A binder for this site on PhnG, a phosphonate C-P lyase system protein from Salibacterium aidingense, faces a mixed surface. Helices rich in aspartate and glutamate lie beside aromatic and aliphatic side chains, so burying the nonpolar groups risks stripping water from nearby charges.

Target sequence: MKKARLSRILVHASLDFIEDFSNQIEENYQISLETKPQKSLVLMKTKDSVSGLNFYNGEILVTECKVTIHHFHGFGIVMGEQPDRSFYMAVIDAAFNAELPEISSWKDRLIQEEARIEKEKLSETKNAEASRVQFDTMEGFDER

Starting nanobody (VHH) sequence: EVQLVESGGGLVQAGGSLRLSCVASGIRFSKGRGAWYRQPPGNERDWVATIQIFGDKYADSVKGRFTVSRDNAKNTLYLQMNSLEPEDTATYYCWDKSRKIWGQGTLVTVSS

The two are predicted to dock like this:
Amino acid sequence: MKKARLSRILVHASLDFIEDFSNQIEENYQISLETKPQKSLVLMKTKDSVSGLNFYNGEILVTECKVTIHHFHGFGIVMGEQPDRSFYMAVIDAAFNAELPEISSWKDRLIQEEARIEKEKLSETKNAEASRVQFDTMEGFDER
Amino acid sequence: EVQLVESGGGLVQAGGSLRLSCVASGIRFSKGRGAWYRQPPGNERDWVATIQIFGDKYADSVKGRFTVSRDNAKNTLYLQMNSLEPEDTATYYCWDKSRKIWGQGTLVTVSS
């Protein structure tokens, strides 16, 4: 599973869903907490198509976390103040990078959750068109 | 079989202290997360405290007065309750989120 696809699932999934994966790894492996979940500001920049220069158009609050499992790093970055999600995402990312055997059992659950998220997004898009309020959920930093 | 057994409840005067214990069998607290909840008489079960790898968390109503901890050798989760108030009167429950199980509860009564 590609990392961008995984990150999209983990950002939109229910907290209980990703917690179950994190718990399984926490119970069976030693996790080194490199950066505890902490708040940061990420600058949004836009390239001016006329000048080619970058300019700032705002700041986004994120929560970031970094862990290590068997010398493999895992990172969790999510918009808003979400320390638990940031930690769970970091643990799951490290587990994938380390190719831990547990991840083979997660595939079907991840695909099912992805399908649920896509159905929810379609329903919300139809409703948002009536209200003229659209906010895309951030999937990692690079989707903007 | 997984079981959680709370103990240490009782009657205490306002301003007093109690330490609750939760002994686990069939699971290990050192690898999972533990939590304390309480149910005041006639009310819903409220979250009190959680112990986890990146820091302990407390409900605002108990912050600074209660401390959660564990003893891995005894496979026991603790709740140290200081400066008890009558509003702390409740049945206190241990919760293991990984297995989604509750203990039986231990009653704490704080008299004024």
């Amino acid at each position: 599973m590609k990392k961008a696809r995984l990150s999209r699932i983990l950002v939109h999934a229910s907290l209980d869903f990703i917690e179950d994966f994190s718990n399984q790894i926490e119970e069976n492996y030693q996790i080194s907490l490199e950066t505890k979940p902490q708040k940061s500001l990420v600058l949004m920049k836009t390239k001016d198509s006329v000048s080619g220069l970058n300019f700032y158009n705002g700041e986004i609050l994120v929560t970031e976390c970094k862990v290590t499992i068997h010398h493999f790093h895992g990172f969790g970055i999510v918009m808003g103040e979400q320390p638990d999600r940031s930690f769970y995402m970091a643990v799951i990312d490290a587990a994938f990078n380390a190719e831990l055997p547990e991840i083979s059992s997660w595939k079907d659950r991840l695909i099912q959750e992805e399908a649920r998220i896509e159905k929810e997004k379609l329903s919300e898009t139809k409703n948002a068109e009536a209200s003229r309020v659209q906010f895309d959920t951030m999937e990692g930093f690079d989707e903007r | 079989e997984v079981q959680l057994v709370e103990s240490g409840g009782g009657l205490v005067q306002a301003g007093g202290s109690l330490r609750l214990s939760c002994v686990a069998s069939g699971i290990r607290f050192s690898k999972g997360r533990g939590a304390w909840y309480r149910q005041p008489p006639g009310n819903e079960r409220d979250w009190v405290a959680t112990i986890q790898i990146f820091g302990d968390k407390y409900a605002d109503s108990v912050k600074g007065r209660f401390t959660v901890s564990r003893d891995n050798a005894k496979n026991t989760l603790y709740l140290q309750m200081n400066s008890l108030e009558p509003e702390d009167t409740a049945t206190y429950y241990c919760w293991d989120k990984s297995r989604k199980i509750w203990g039986q509860g231990t009653l704490v009564t704080v008299s004024s």

All structures and shifts in binding described here come from computation, and none has been checked by experiment. Each chain is numbered sequentially, and residues belong to the nanobody unless marked as the target's. Each design is compared with the template, the best design up to that point.

## Design 1

Mutating Q to R at position 52, F to Y at position 54 and S to Y at position 98 improves predicted binding, and this design becomes the template. In CDR2, Y54 keeps most of the old ring's packing and adds a hydrogen bond to target D84, which R52, like Q52, only grazes. In CDR3, Y98 lies against target N23, Q24 and E27, where serine made little contact. Either tyrosine could explain the gain.

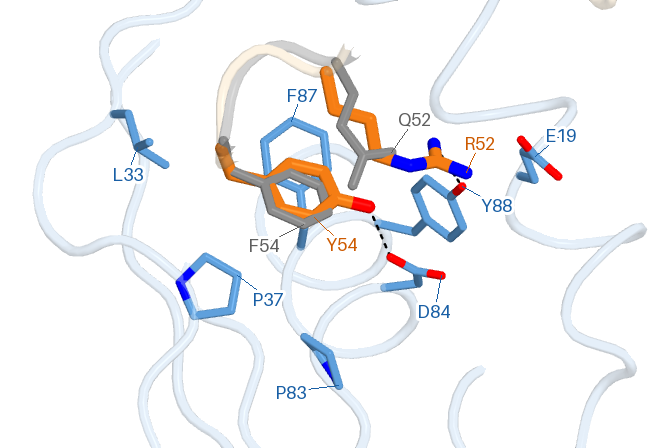
F to Y at position 54 and Q to R at position 52 (old side chains gray, new orange), with target P37, D84 and F87 in blue. These views use one predicted model apiece and draw its polar contacts as dashes; the discussion ignores those that don't recur across predictions.

## Design 2

The combination of R to K at position 28, K to L at position 31 and K to H at position 97 scores below the template. Both CDR1 positions lose touch with the target. H97 reaches target E27 but gives up salt bridges to target D16 and E19, probably a poor exchange on this acidic surface.

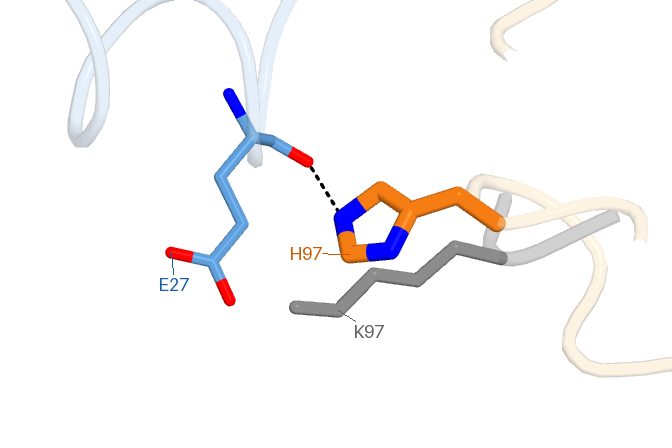
K to H at position 97 near target E27, with the old binder overlaid on the new pose.

## Design 3

Changing R to G at position 33, Y to R at position 54 and K to G at position 97 is computed to be strongly unfavorable. No reliable complex emerges, plausibly because the glycines remove salt bridges to target D16, E19 and E26 while position 54 loses its ring.

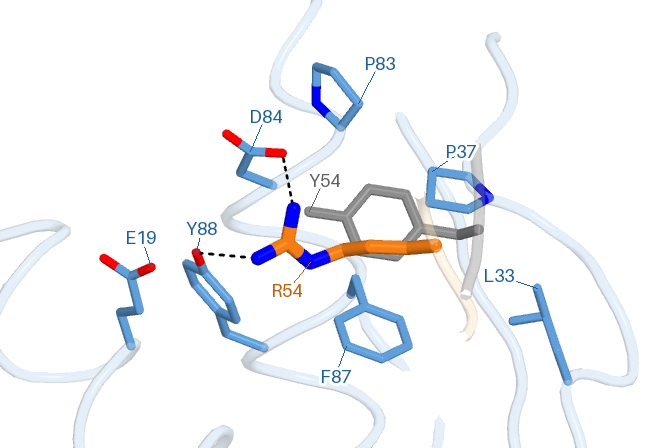
Y to R at position 54, with target P37, D84 and F87.

## Design 4

With S to Q at position 30 and I to P at position 53, predicted binding is greatly improved, and both mutations enter the template. The binder's Q30 hydrogen-bonds to target N23, whereas the shorter serine had no stable partner. P53 keeps contact with target F87, though not target I31, and may stiffen CDR2. The K31 backbone gains a hydrogen bond to target E27, while R33 loses its salt bridge to target E19. Neither mutation is tested alone.

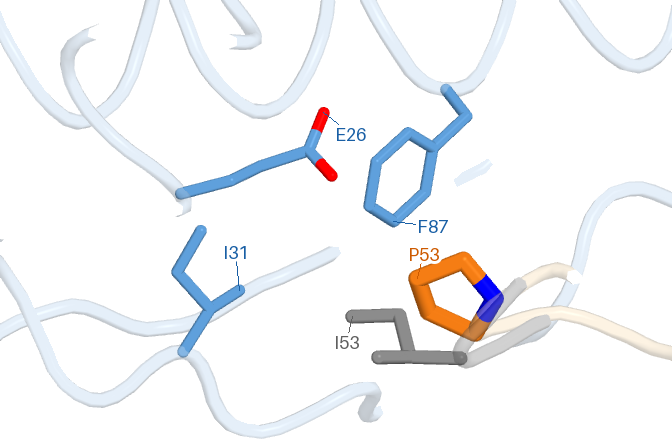
I to P at position 53, with target E26, I31 and F87.

## Design 5

Together, K to Y at position 31, R to T at position 33 and R to A at position 52 are predicted to be very harmful. The binder's placement becomes uncertain. A likely cost is the removal of positive charges, including those paired with target E26 and D84.

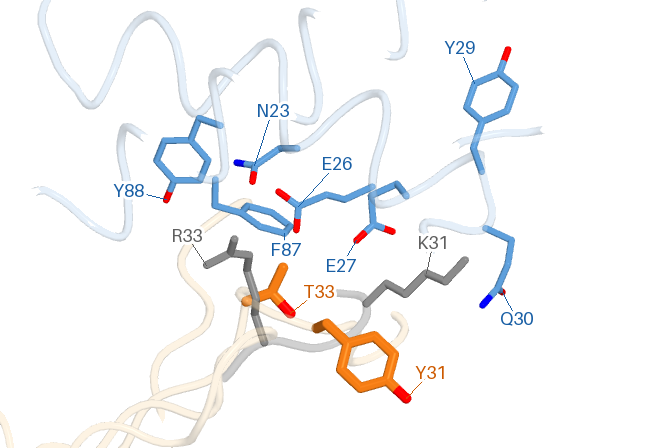
K to Y at position 31 and R to T at position 33, overlaid on the earlier pose near target E26 and E27.

## Design 6

A design carrying R to E at position 33 and Y to L at position 98 scores far below the template and cannot be placed reliably. E33 would presumably repel target E26, the arginine's former partner, and leucine offers target N23 and E27 less surface than tyrosine.

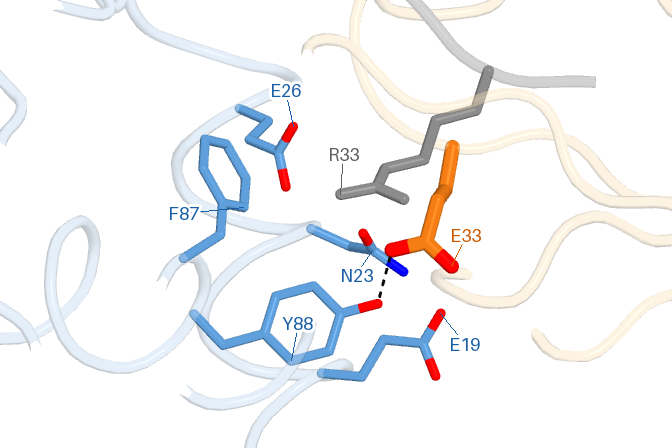
R to E at position 33, with target E19, N23 and E26.

## Design 7

Mutating R to T at position 33, Y to A at position 54 and Y to F at position 98 sharply reduces predicted binding. Without a dependable model the cause is inferred: T33 cannot form the salt bridge to target E26, and A54 lacks the ring that rests on target P37 and F87.

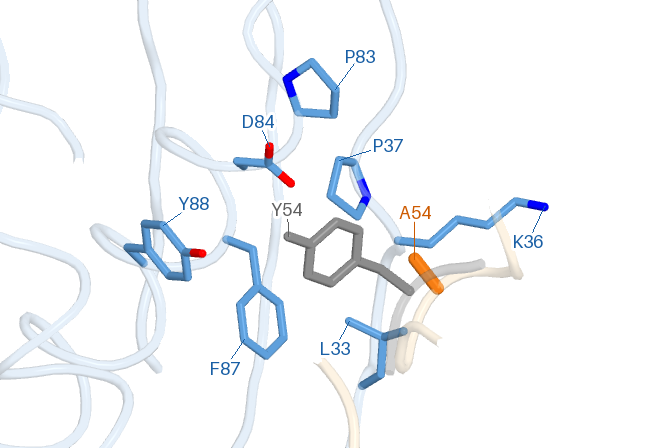
Y to A at position 54, overlaid on the earlier pose near target P37, D84 and F87.

## Design 8

The pairing of Y to F at position 54 with R to H at position 99 is strongly disfavored by the calculation. F54 fills the same patch but cannot hydrogen-bond to target D84, while position 99 stays marginal. This suggests that the hydroxyl matters here, although CDR1 also loses hydrogen bonds to target N23 and E27.

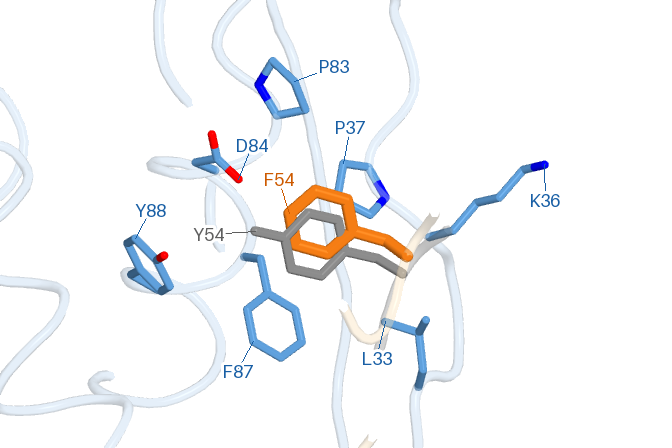
Y to F at position 54, with target P83, D84 and F87.

## Design 9

Changing K to S at position 31, P to S at position 53 and R to K at position 99 is computed to be highly unfavorable. Both serines contact target E26, but R33 no longer pairs with it, and CDR1 loses hydrogen bonds to target N23, E27 and Y29. The small polar groups apparently cannot compensate.

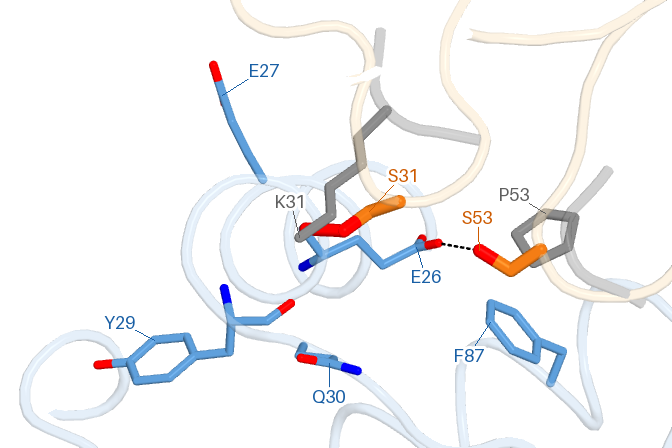
K to S at position 31 and P to S at position 53, with target E26, E27 and F87.

## Design 10

With Y to H at position 54 and K to I at position 97, predicted binding is much reduced, and no convincing pose is found. Isoleucine cannot pair with target D16 and E19, and histidine probably covers target P37 and F87 less well.

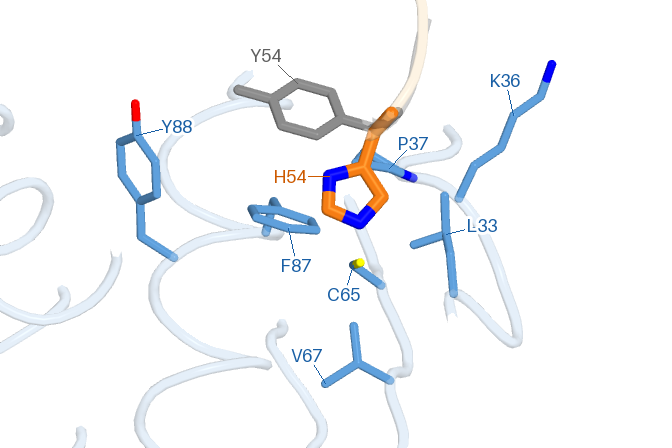
Y to H at position 54, overlaid on the earlier pose near target P37 and F87.

## Design 11

The mutations P to Y at position 53 and Y to F at position 98 score far below the template. Both rings touch more of the target, but the binder shifts, breaking the hydrogen bonds from CDR1 to target N23 and E27. The bulk of Y53 may drive this displacement.

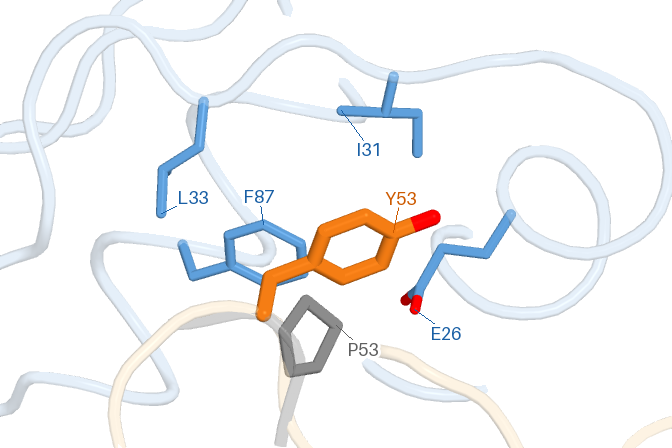
P to Y at position 53, with target E26, I31 and F87.

## Design 12

Combining Q to Y at position 30 with Y to N at position 54 is predicted to be severely harmful. The binding mode is unresolved, but likely losses are the glutamine's hydrogen bond to target N23 and the aromatic contact with target P37 and F87.

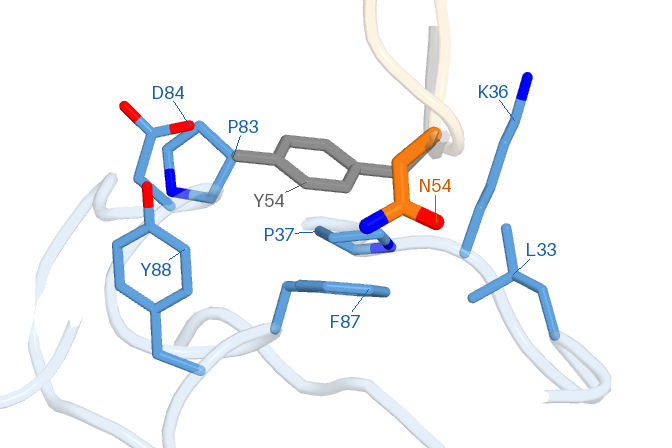
Y to N at position 54, overlaid on the earlier pose near target P37, D84 and F87.

## Design 13

The set of K to D at position 31, K to Y at position 97 and Y to S at position 98 is heavily disfavored by the calculation. The binder docks differently, with D31 against target L33, Y97 against target E27 and S98 scarcely engaged. The salt bridges from position 97 disappear, and the more negative binder probably suits the site poorly.

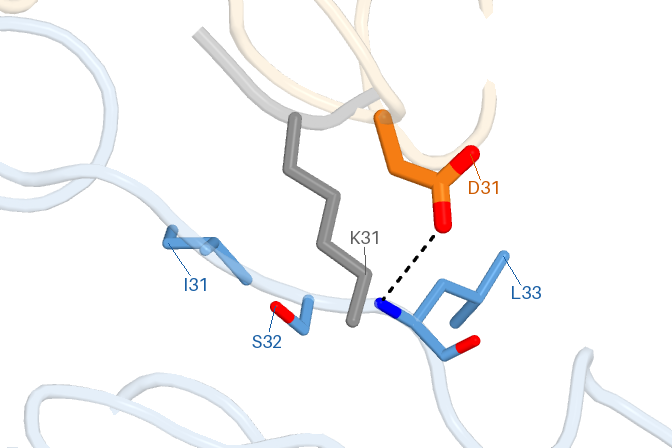
K to D at position 31 near target I31, S32 and L33, with the old binder overlaid on the new pose.

## Design 14

Mutating R to F at position 33, P to N at position 53 and R to K at position 99 greatly reduces predicted binding and yields no trustworthy complex. Target E26 presumably loses its charged partner, and asparagine may suit target F87 less than proline does.

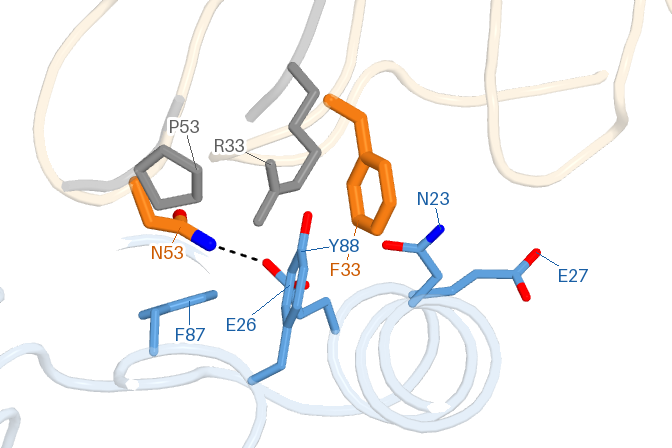
R to F at position 33 and P to N at position 53, with target E26, F87 and Y88.

## Design 15

Changing K to F at position 31, G to R at position 32 and R to T at position 33 is computed to be favorable, giving a new template. In a shifted pose, F31 nestles against target E26, I31 and F87. R32 forms salt bridges to target E26 and E27, where glycine had no lasting contact, and T33 hydrogen-bonds to target E19. R52 moves its charge pairing from target D84 to target D16 and E19, while the side chains at positions 30 and 54 lose their hydrogen bonds.

T33 also appears in the disfavored designs 5 and 7. It may be tolerated here because R32 takes over the pairing with target E26.

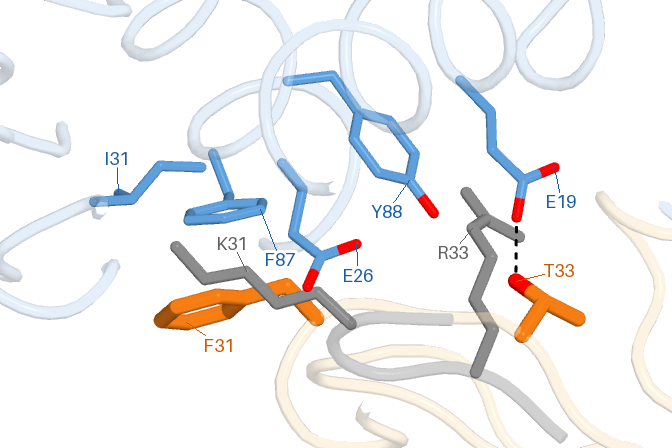
K to F at position 31 and R to T at position 33 near target E19, E26, I31 and F87, with the old binder overlaid on the new pose.

## What the predictions favor

Design 15 is the best overall and scores far above the starting nanobody. It carries the mutations of designs 1, 4 and 15.

Final sequence: EVQLVESGGGLVQAGGSLRLSCVASGIRFQFRTGAWYRQPPGNERDWVATIRPYGDKYADSVKGRFTVSRDNAKNTLYLQMNSLEPEDTATYYCWDKYRKIWGQGTLVTVSS

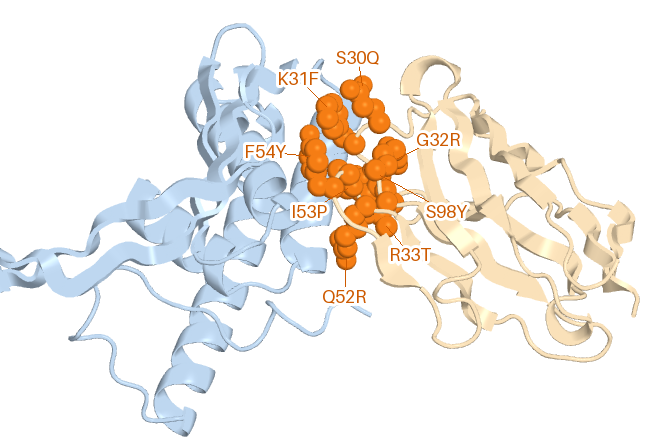
The final complex, with the target pale blue, the binder pale orange and side chains that differ from the start as orange spheres.

The final interface is modelled with confidence. The predictions favor positive side chains facing the target's acids: R52 and K97 at target D16 and E19, R32 at target E26 and E27, and R99 at target E27. They also favor rings around target F87, supplied by F31, a compact P53 and Y54. The backbone at positions 54 and 55 hydrogen-bonds to target D84, and Y98 covers target N23, Q24 and E27.

The calculations disfavor designs that remove salt bridges without replacement, add acids to CDR1, or replace the tyrosine at position 54 or 98. Because every design changes several residues, these preferences are better supported as combinations than as single mutations.